The target is the DUF3783 domain-containing protein of Amedibacterium intestinale.

Target sequence: MKHVLIYLGDETHKKEILEKICSELNLPHTFLDDEALNQSIGYLFQINGYHKKSSKESYHMSQDLMIFKEVEDEDILKLNNAIKENGIVMERKAMLTIHNQKWSLKDLLSEIIEEHAYFKNREELKEYLIQASHFKKDAYPFLIWKAFETSYQKAYITYTEEKDPDKLAKNLEDFKKILSNMKK

Starting nanobody, numbered sequentially rather than by an antibody scheme: QVQLVESGGGSVQAGGSLRLSCVASGDTFSIRAMGWFRQAPGKEREGVAALRARSGIIYYADSVKGRFTVSLDNAKNTVYLQMNSLKPEDTALYYCAAGEPSFFGGLEESNYAYWGQGTQVTVSA

Here is the predicted structure of the unmutated complex.
Amino acid sequence: MKHVLIYLGDETHKKEILEKICSELNLPHTFLDDEALNQSIGYLFQINGYHKKSSKESYHMSQDLMIFKEVEDEDILKLNNAIKENGIVMERKAMLTIHNQKWSLKDLLSEIIEEHAYFKNREELKEYLIQASHFKKDAYPFLIWKAFETSYQKAYITYTEEKDPDKLAKNLEDFKKILSNMKK
Amino acid sequence: QVQLVESGGGSVQAGGSLRLSCVASGDTFSIRAMGWFRQAPGKEREGVAALRARSGIIYYADSVKGRFTVSLDNAKNTVYLQMNSLKPEDTALYYCAAGEPSFFGGLEESNYAYWGQGTQVTVSA
């Protein structure tokens, strides 16, 4: 049976618009609260064999997420188009899989956030590399230029080869620090 | 090795719809993501939509949000691209792509190891 799970985090202003859209499209849907963050995706979709977990910890996450179970392509297209036409953005989307049924909502949303952050950091690093490619050696003191040249090479290798999100973020910050010291 | 075969391309008028299919065969257990890329004449190839097979995470390019949807049929090892409200700027050769286990997602071409031959989509004004 088709169903859409919606966690809004801090984006609670979207609730009325999304309720109207889903209702007009006859899309079965559930808005999830923070208690859902501890529950498996399988439990939240009421799949046989998944049970509610008790938890002593309270969580909150800022970001929104939509998860689709057995929703046809036509319905997804109508939903995505209606969201765009109403001037709201729902960036994080996932489909139910046999694998993610076991994941908690928190873990799924954390995975998406971490992945998006990696790509955001990688794009930022690219922008700084482009900016830095225009620096001229003879415009800077020798020692400043030598430190920059070493850092630029490391930043370039990081952009092309680094797959570890933490190392990418660290190397980005190191490069930005060097760039902030580029004084003629 | 993984082989990818696209189908469903063709010519349509602006505002029309097409549905692309891509069937994966060979060592399909190793596939962690599948997606669609396109290359218009004289342009770089760009990501259109992708889906990670295990986490279910979905990616769309901004230019196609609300008009295209990607889906995966795990039982058939088939990824689909439903394209609605087509525009002349959607004219391109559309490629299916698949990523290896170390792939970390997204619409970046370099994360995809296996590629189909492409299927042409032509949208007339």

All structures and binding outcomes here are computed predictions, not laboratory measurements.

## Position 51

Q: What does L51N do in the nanobody's CDR2 loop?

A: It is predicted to impair binding. The binder's Leu51 rests against the target's Met95, and with asparagine the complex cannot be placed reliably. A polar amide probably makes a poor partner for the greasy methionine. The starting sequence remains the working design.

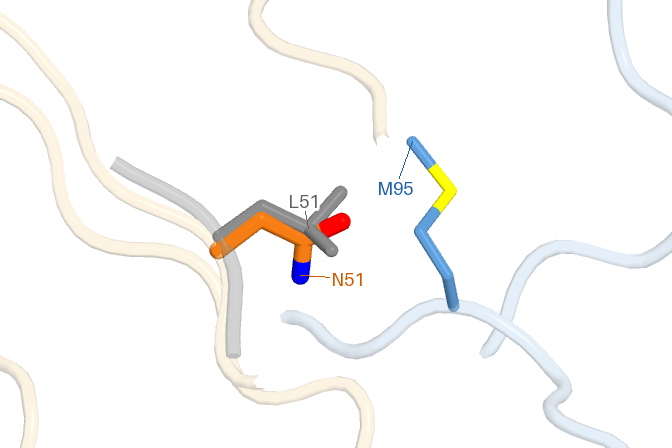
L51N beside target Met95, with the old side chain gray, the new one orange and target residues blue. These views use one predicted model apiece and draw its polar contacts as dashes; the text follows the consensus of the predictions, so the two can differ.

## Position 55

Q: How does S55D, also in CDR2, fare?

A: The swap is predicted to impair binding and is dropped. The binder's Ser55 makes a backbone hydrogen bond to target Asn100 and lies against target Trp103. The variant has no dependable pose, but a larger, charged group may be hard to accommodate there.

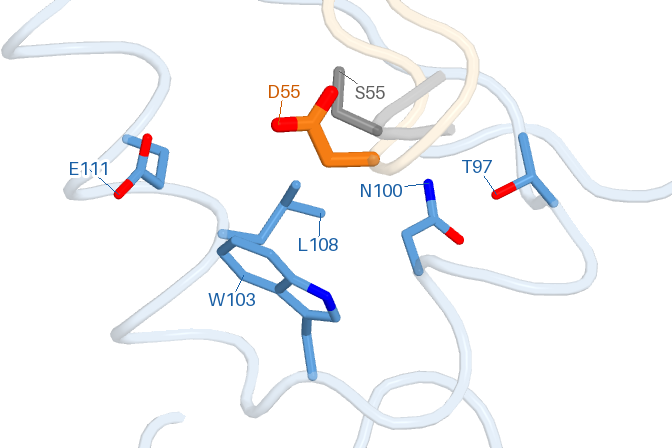
S55D with target Asn100, Trp103 and Glu111.

## Position 58

Q: What happens when I58V shortens a CDR2 side chain?

A: Binding is predicted to be impaired, so isoleucine stays. The binder's Ile58 pairs backbone to backbone with target Lys93 and covers target Lys93, Ala94 and Met95. Valine leaves the binding geometry uncertain. It is still hydrophobic, so the problem may be insufficient reach.

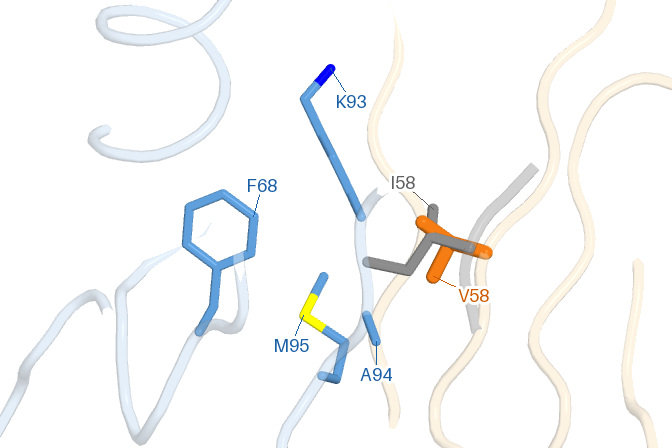
I58V with target Phe68, Lys93, Ala94 and Met95.

## Position 106

Q: What comes of adding an aromatic ring to CDR3 with G106F?

A: This is predicted to impair binding and is not kept. The binder's Gly106 only grazes target Phe119, and no convincing complex emerges with phenylalanine. The loop may lack room for a ring, or may rely on glycine's backbone freedom.

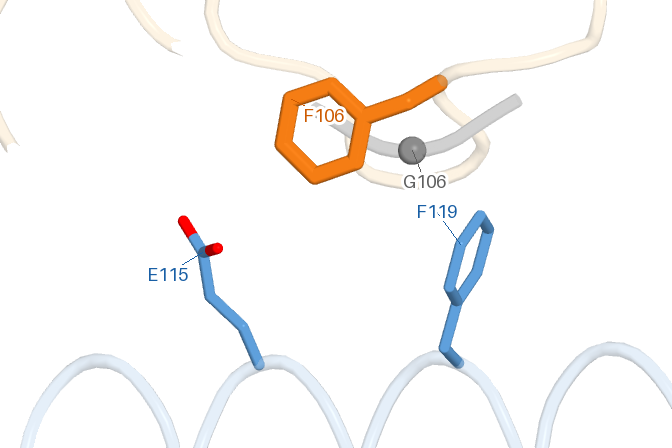
G106F with target Glu115 and Phe119.

## Positions 54 and 55

Q: How does the CDR2 pair R54V+S55G perform?

A: It is predicted to impair binding severely and is discarded. The binder's Arg54 has a backbone hydrogen bond to target Thr97 and leans on target His99, while its neighbour Ser55 engages target Asn100 and Trp103. The variant cannot be positioned with confidence. Shorter side chains and a looser backbone could unsettle this turn, though neither swap can be blamed alone.

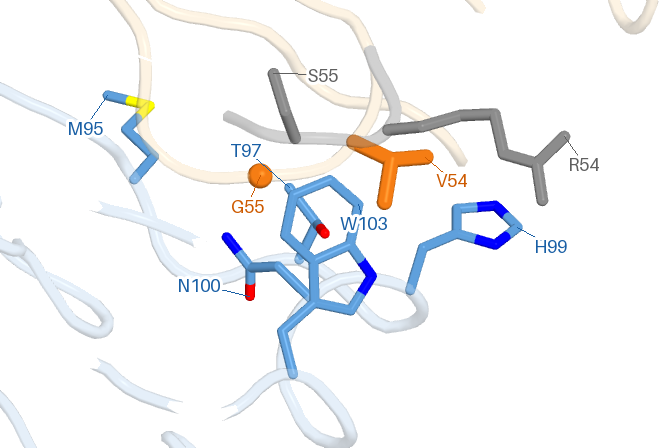
R54V+S55G laid onto the earlier design's pose, with target Thr97, His99, Asn100 and Trp103.

## Position 55

Q: What is the effect of S55Y?

A: Tyrosine is predicted to impair binding greatly, and serine stays. A ring might seem a natural partner for target Trp103, which the binder's Ser55 touches, but no reliable pose results. As with aspartate, the site may be too confined for the new side chain.

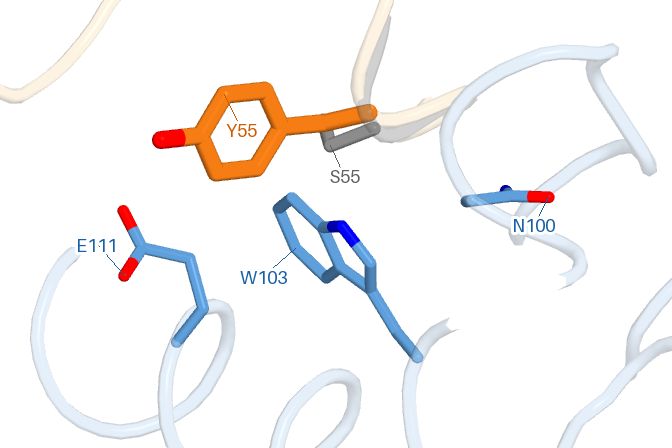
S55Y with target Asn100, Trp103 and Glu111.

## Position 105

Q: What does a positive charge do when G105K places it in CDR3?

A: The swap is predicted to impair binding and is set aside. The binder's Gly105 just brushes target Phe119, and the lysine variant's placement is uncertain. Together with G106F, this suggests that these glycines matter for loop shape or clearance despite their scant contact.

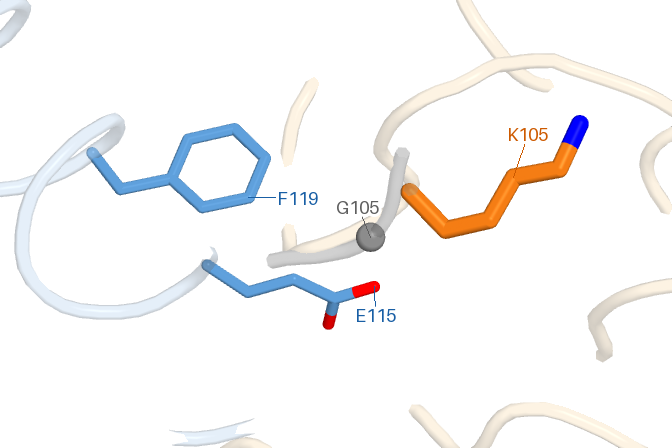
G105K with target Glu115 and Phe119.

## Position 58

Q: How does I58M compare with the working design?

A: It is predicted to improve binding. The binder's Met58 keeps the backbone pairing with target Lys93 and still lies against target Lys93 and Met95, though no longer Ala94. No added contact explains the gain. A longer, unbranched chain may simply adapt to this strand better than isoleucine or valine. I58M joins the working design.

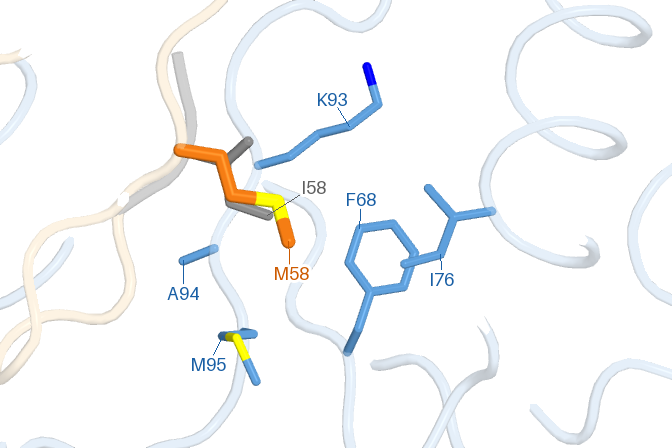
I58M with target Phe68, Ile76, Lys93, Ala94 and Met95.

## Position 104

Q: What follows when F104Y adds a hydroxyl in CDR3?

A: Predicted binding is essentially unchanged. In the working design, the binder's Phe104 sits against target Glu115, whereas tyrosine meets target Tyr118. One contact appears to substitute for the other, and phenylalanine is retained.

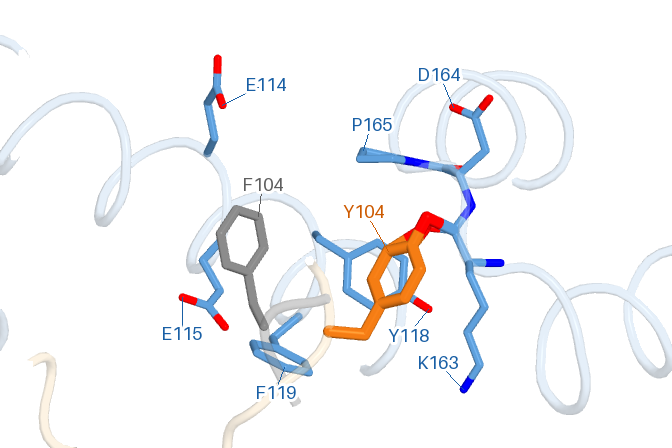
F104Y with target Glu114, Glu115, Tyr118 and Phe119.

## Positions 57 and 111

Q: What does I57Q+N111Q do across CDR2 and CDR3?

A: The pair is predicted to impair binding and is dropped. The binder's Ile57 touches Leu108, Glu111 and Ile112 on a target helix, and glutamine keeps only Ile112. The binder's Asn111 skims target Lys163, while its replacement has no consistent partner. Elsewhere, binder Arg54 gains contact with target Trp103, and binder Asn74 with target Ile98. Placing a polar group on a largely hydrophobic patch may outweigh those gains, but the swaps are not tested separately.

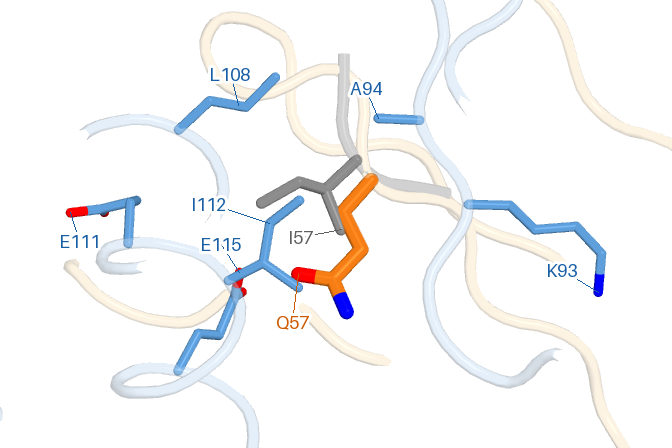
I57Q with target Leu108, Glu111, Ile112 and Glu115.

## Positions 56 and 57

Q: How does CDR2 respond to G56M+I57W?

A: Binding is predicted to be sharply impaired, so neither swap is kept. The binder's Gly56 forms a backbone-to-backbone hydrogen bond with target Met95, and its Ile57 fits against the helix around target Ile112. The variant finds no trustworthy pose. The combined bulk plausibly keeps the loop from approaching the target's strand.

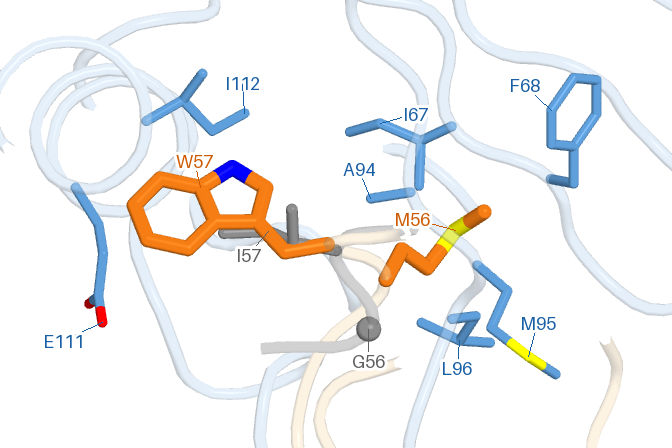
G56M+I57W laid onto the earlier design's pose, with target Ala94, Met95, Leu96 and Ile112.

## Position 104

Q: What happens when F104N removes the ring?

A: Predicted binding stays about level, and the working design stands. Like tyrosine, asparagine trades contact with target Glu115 for target Tyr118. Meanwhile the binder's Met58 shifts from target Met95 to Phe68. An aromatic ring seems dispensable at this CDR3 position.

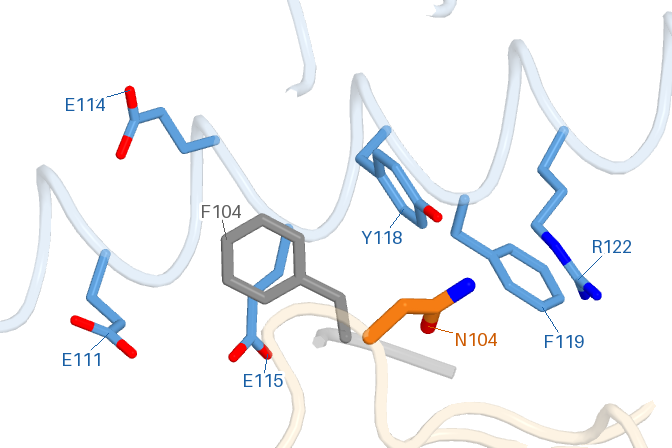
F104N with target Glu115, Tyr118, Phe119 and Arg122.

## Positions 55 and 57

Q: What is the result of S55T+I57W?

A: The combination is predicted to impair binding heavily and is discarded. The binder's Thr55 keeps the backbone bond to target Asn100 but touches Glu111 instead of Trp103. Its Trp57 retains target Ile112 and reaches His116, giving up Leu108 and Glu111. Binder Arg54 also loses target Thr97 and His99, and binder Met58 loses target Met95. This spread suggests that added bulk from one or both swaps displaces the loop.

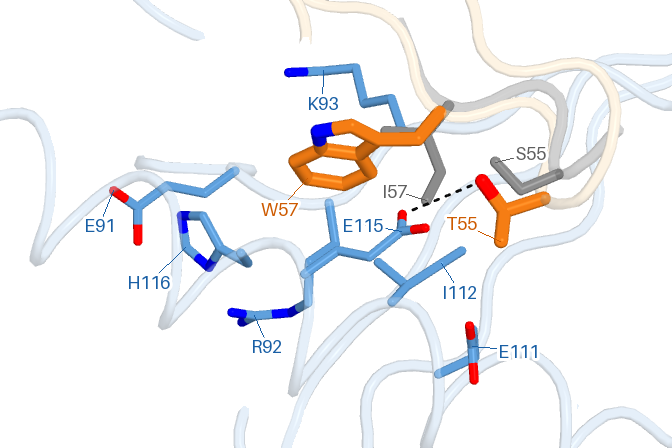
S55T+I57W with target Lys93, Glu111, Ile112 and His116.

## Positions 54 and 58

Q: Where does R54F+M58T leave the design?

A: It is predicted to impair binding markedly, and both swaps are dropped. The binder's Arg54 makes backbone hydrogen bonds with target Thr97 and Asn100 and rests on His99, while its Met58 holds target Lys93 and Met95. The variant's pose is unresolved. Threonine is short and branched like the earlier valine, but the new ring could equally be responsible.

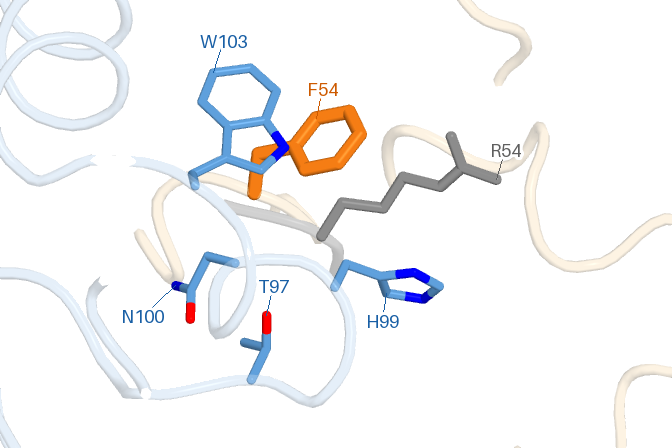
R54F with target Thr97, His99, Asn100 and Trp103.

## Positions 57 and 103

Q: How does I57L+F103R, spanning CDR2 and CDR3, fare?

A: It is predicted to improve binding greatly, and both swaps enter the working design. The binder's Leu57 keeps target Ile112 but loses Leu108 and Glu111. Its Phe103 lies against target Tyr118 and Pro165, whereas arginine only grazes target Lys163. These sparser contacts do not explain the gain, and neither swap can take sole credit.

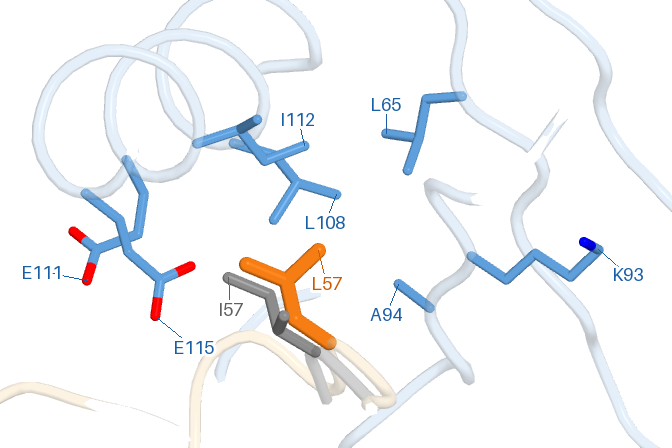
I57L with target Leu108, Glu111, Ile112 and Glu115.

## Position 59

Q: What does Y59M change in CDR2?

A: Methionine is predicted to improve binding and is carried forward. The binder's Tyr59 touches and hydrogen-bonds to target Glu115, while Met59 settles against target Phe119. Target Glu115 gains a hydrogen bond from binder Ser55 and packing from binder Arg52 and Leu57. The flexible, nonpolar methionine probably suits the aromatic ring while letting its neighbours close around the glutamate.

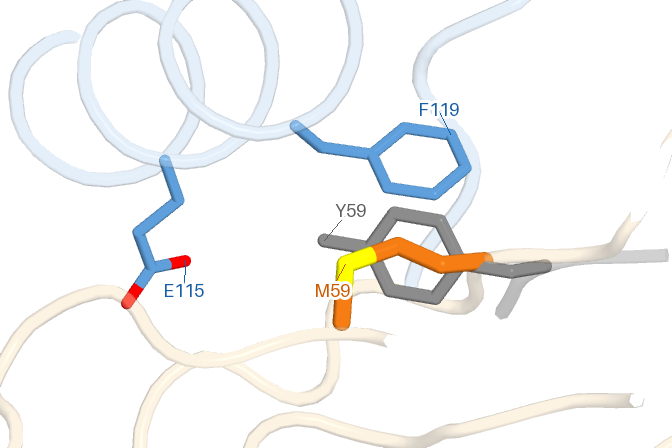
Y59M with target Glu115 and Phe119.

## Position 103

Q: What happens with R103S in CDR3?

A: The swap is predicted to impair binding, so arginine stays. In the current working design, the binder's Arg103 forms salt bridges with target Glu111 and Glu114, whereas serine makes no lasting contact. Among other shifts, binder Glu108 loses its salt bridge to target Arg122 and gains a hydrogen bond to target Tyr159. Arginine's length and positive charge likely suit this acidic helix face.

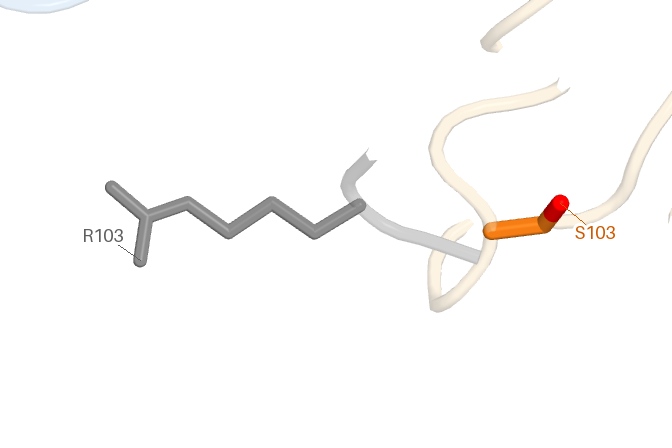
R103S with the old binder laid onto the new pose and no target residue near enough to draw.

## Position 55

Q: How does the hydrophobic swap S55L perform?

A: It is predicted to impair binding severely and is not kept. The binder's Leu55 preserves the backbone bond to target Asn100 and contact with Trp103. It touches target Leu108 and Glu111 instead of Ile112, but loses serine's hydrogen bond to target Glu115. Framework hydrogen bonds from binder Gly66 to target Asn81 and from binder Asn74 to target Ile98 also vanish. The larger side chain may shift the whole nanobody.

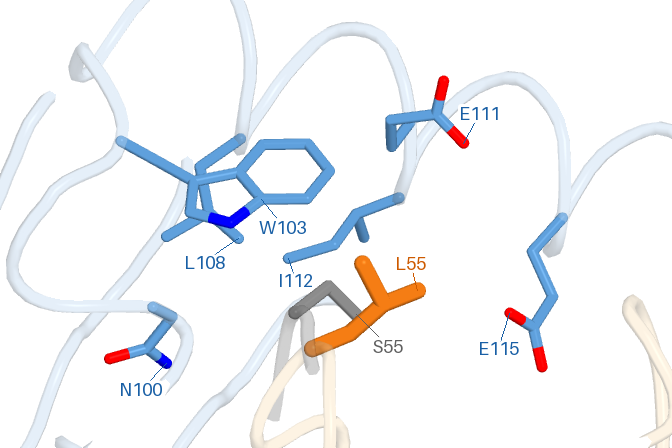
S55L with target Asn100, Trp103, Leu108, Glu111, Ile112 and Glu115.

## What the target wants

The best design carries I57L+I58M+Y59M+F103R. Together these swaps are predicted to improve binding greatly over the start, with a confidently modelled interface.

Final sequence: QVQLVESGGGSVQAGGSLRLSCVASGDTFSIRAMGWFRQAPGKEREGVAALRARSGLMMYADSVKGRFTVSLDNAKNTVYLQMNSLKPEDTALYYCAAGEPSRFGGLEESNYAYWGQGTQVTVSA

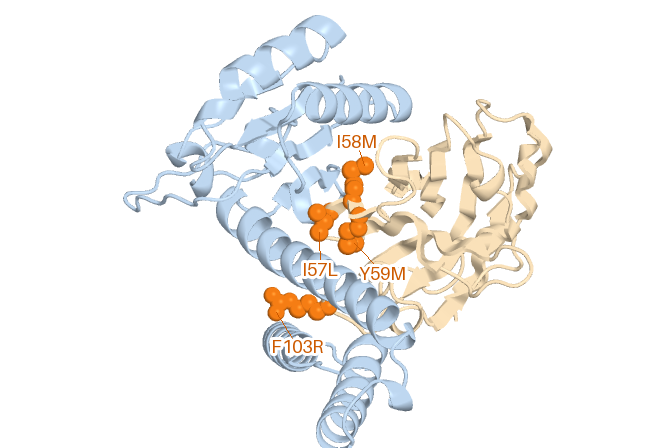
The final complex, with the target pale blue, the binder pale orange and side chains that differ from the start as orange spheres.

The predictions favor an interface centred on CDR2, with backbone hydrogen bonds to target Lys93, Met95, Thr97 and Asn100. They support keeping the binder's Arg54, Ser55 and Gly56 turn. The evidence is strongest for the small, polar Ser55, since every variant replacing it fares worse.

Around that turn, they favor medium-sized hydrophobic side chains on the binder: Leu51 against target Met95, Leu57 against target Ile112, Met58 along the target strand and Met59 against target Phe119. In CDR3, a long, positive Arg103 complements target Glu111 and Glu114, while binder position 104 tolerates both tyrosine and asparagine. The binder's framework also meets target Asp73, Glu74 and Leu77, though no variant tests those contacts.

The predictions argue against a polar amide at binder position 51, a shorter side chain at 58, extra bulk at 55, and large replacements for Gly105 or Gly106. Methionine at 56 and glutamine or tryptophan at 57 also look unfavorable, although that evidence comes only from paired swaps.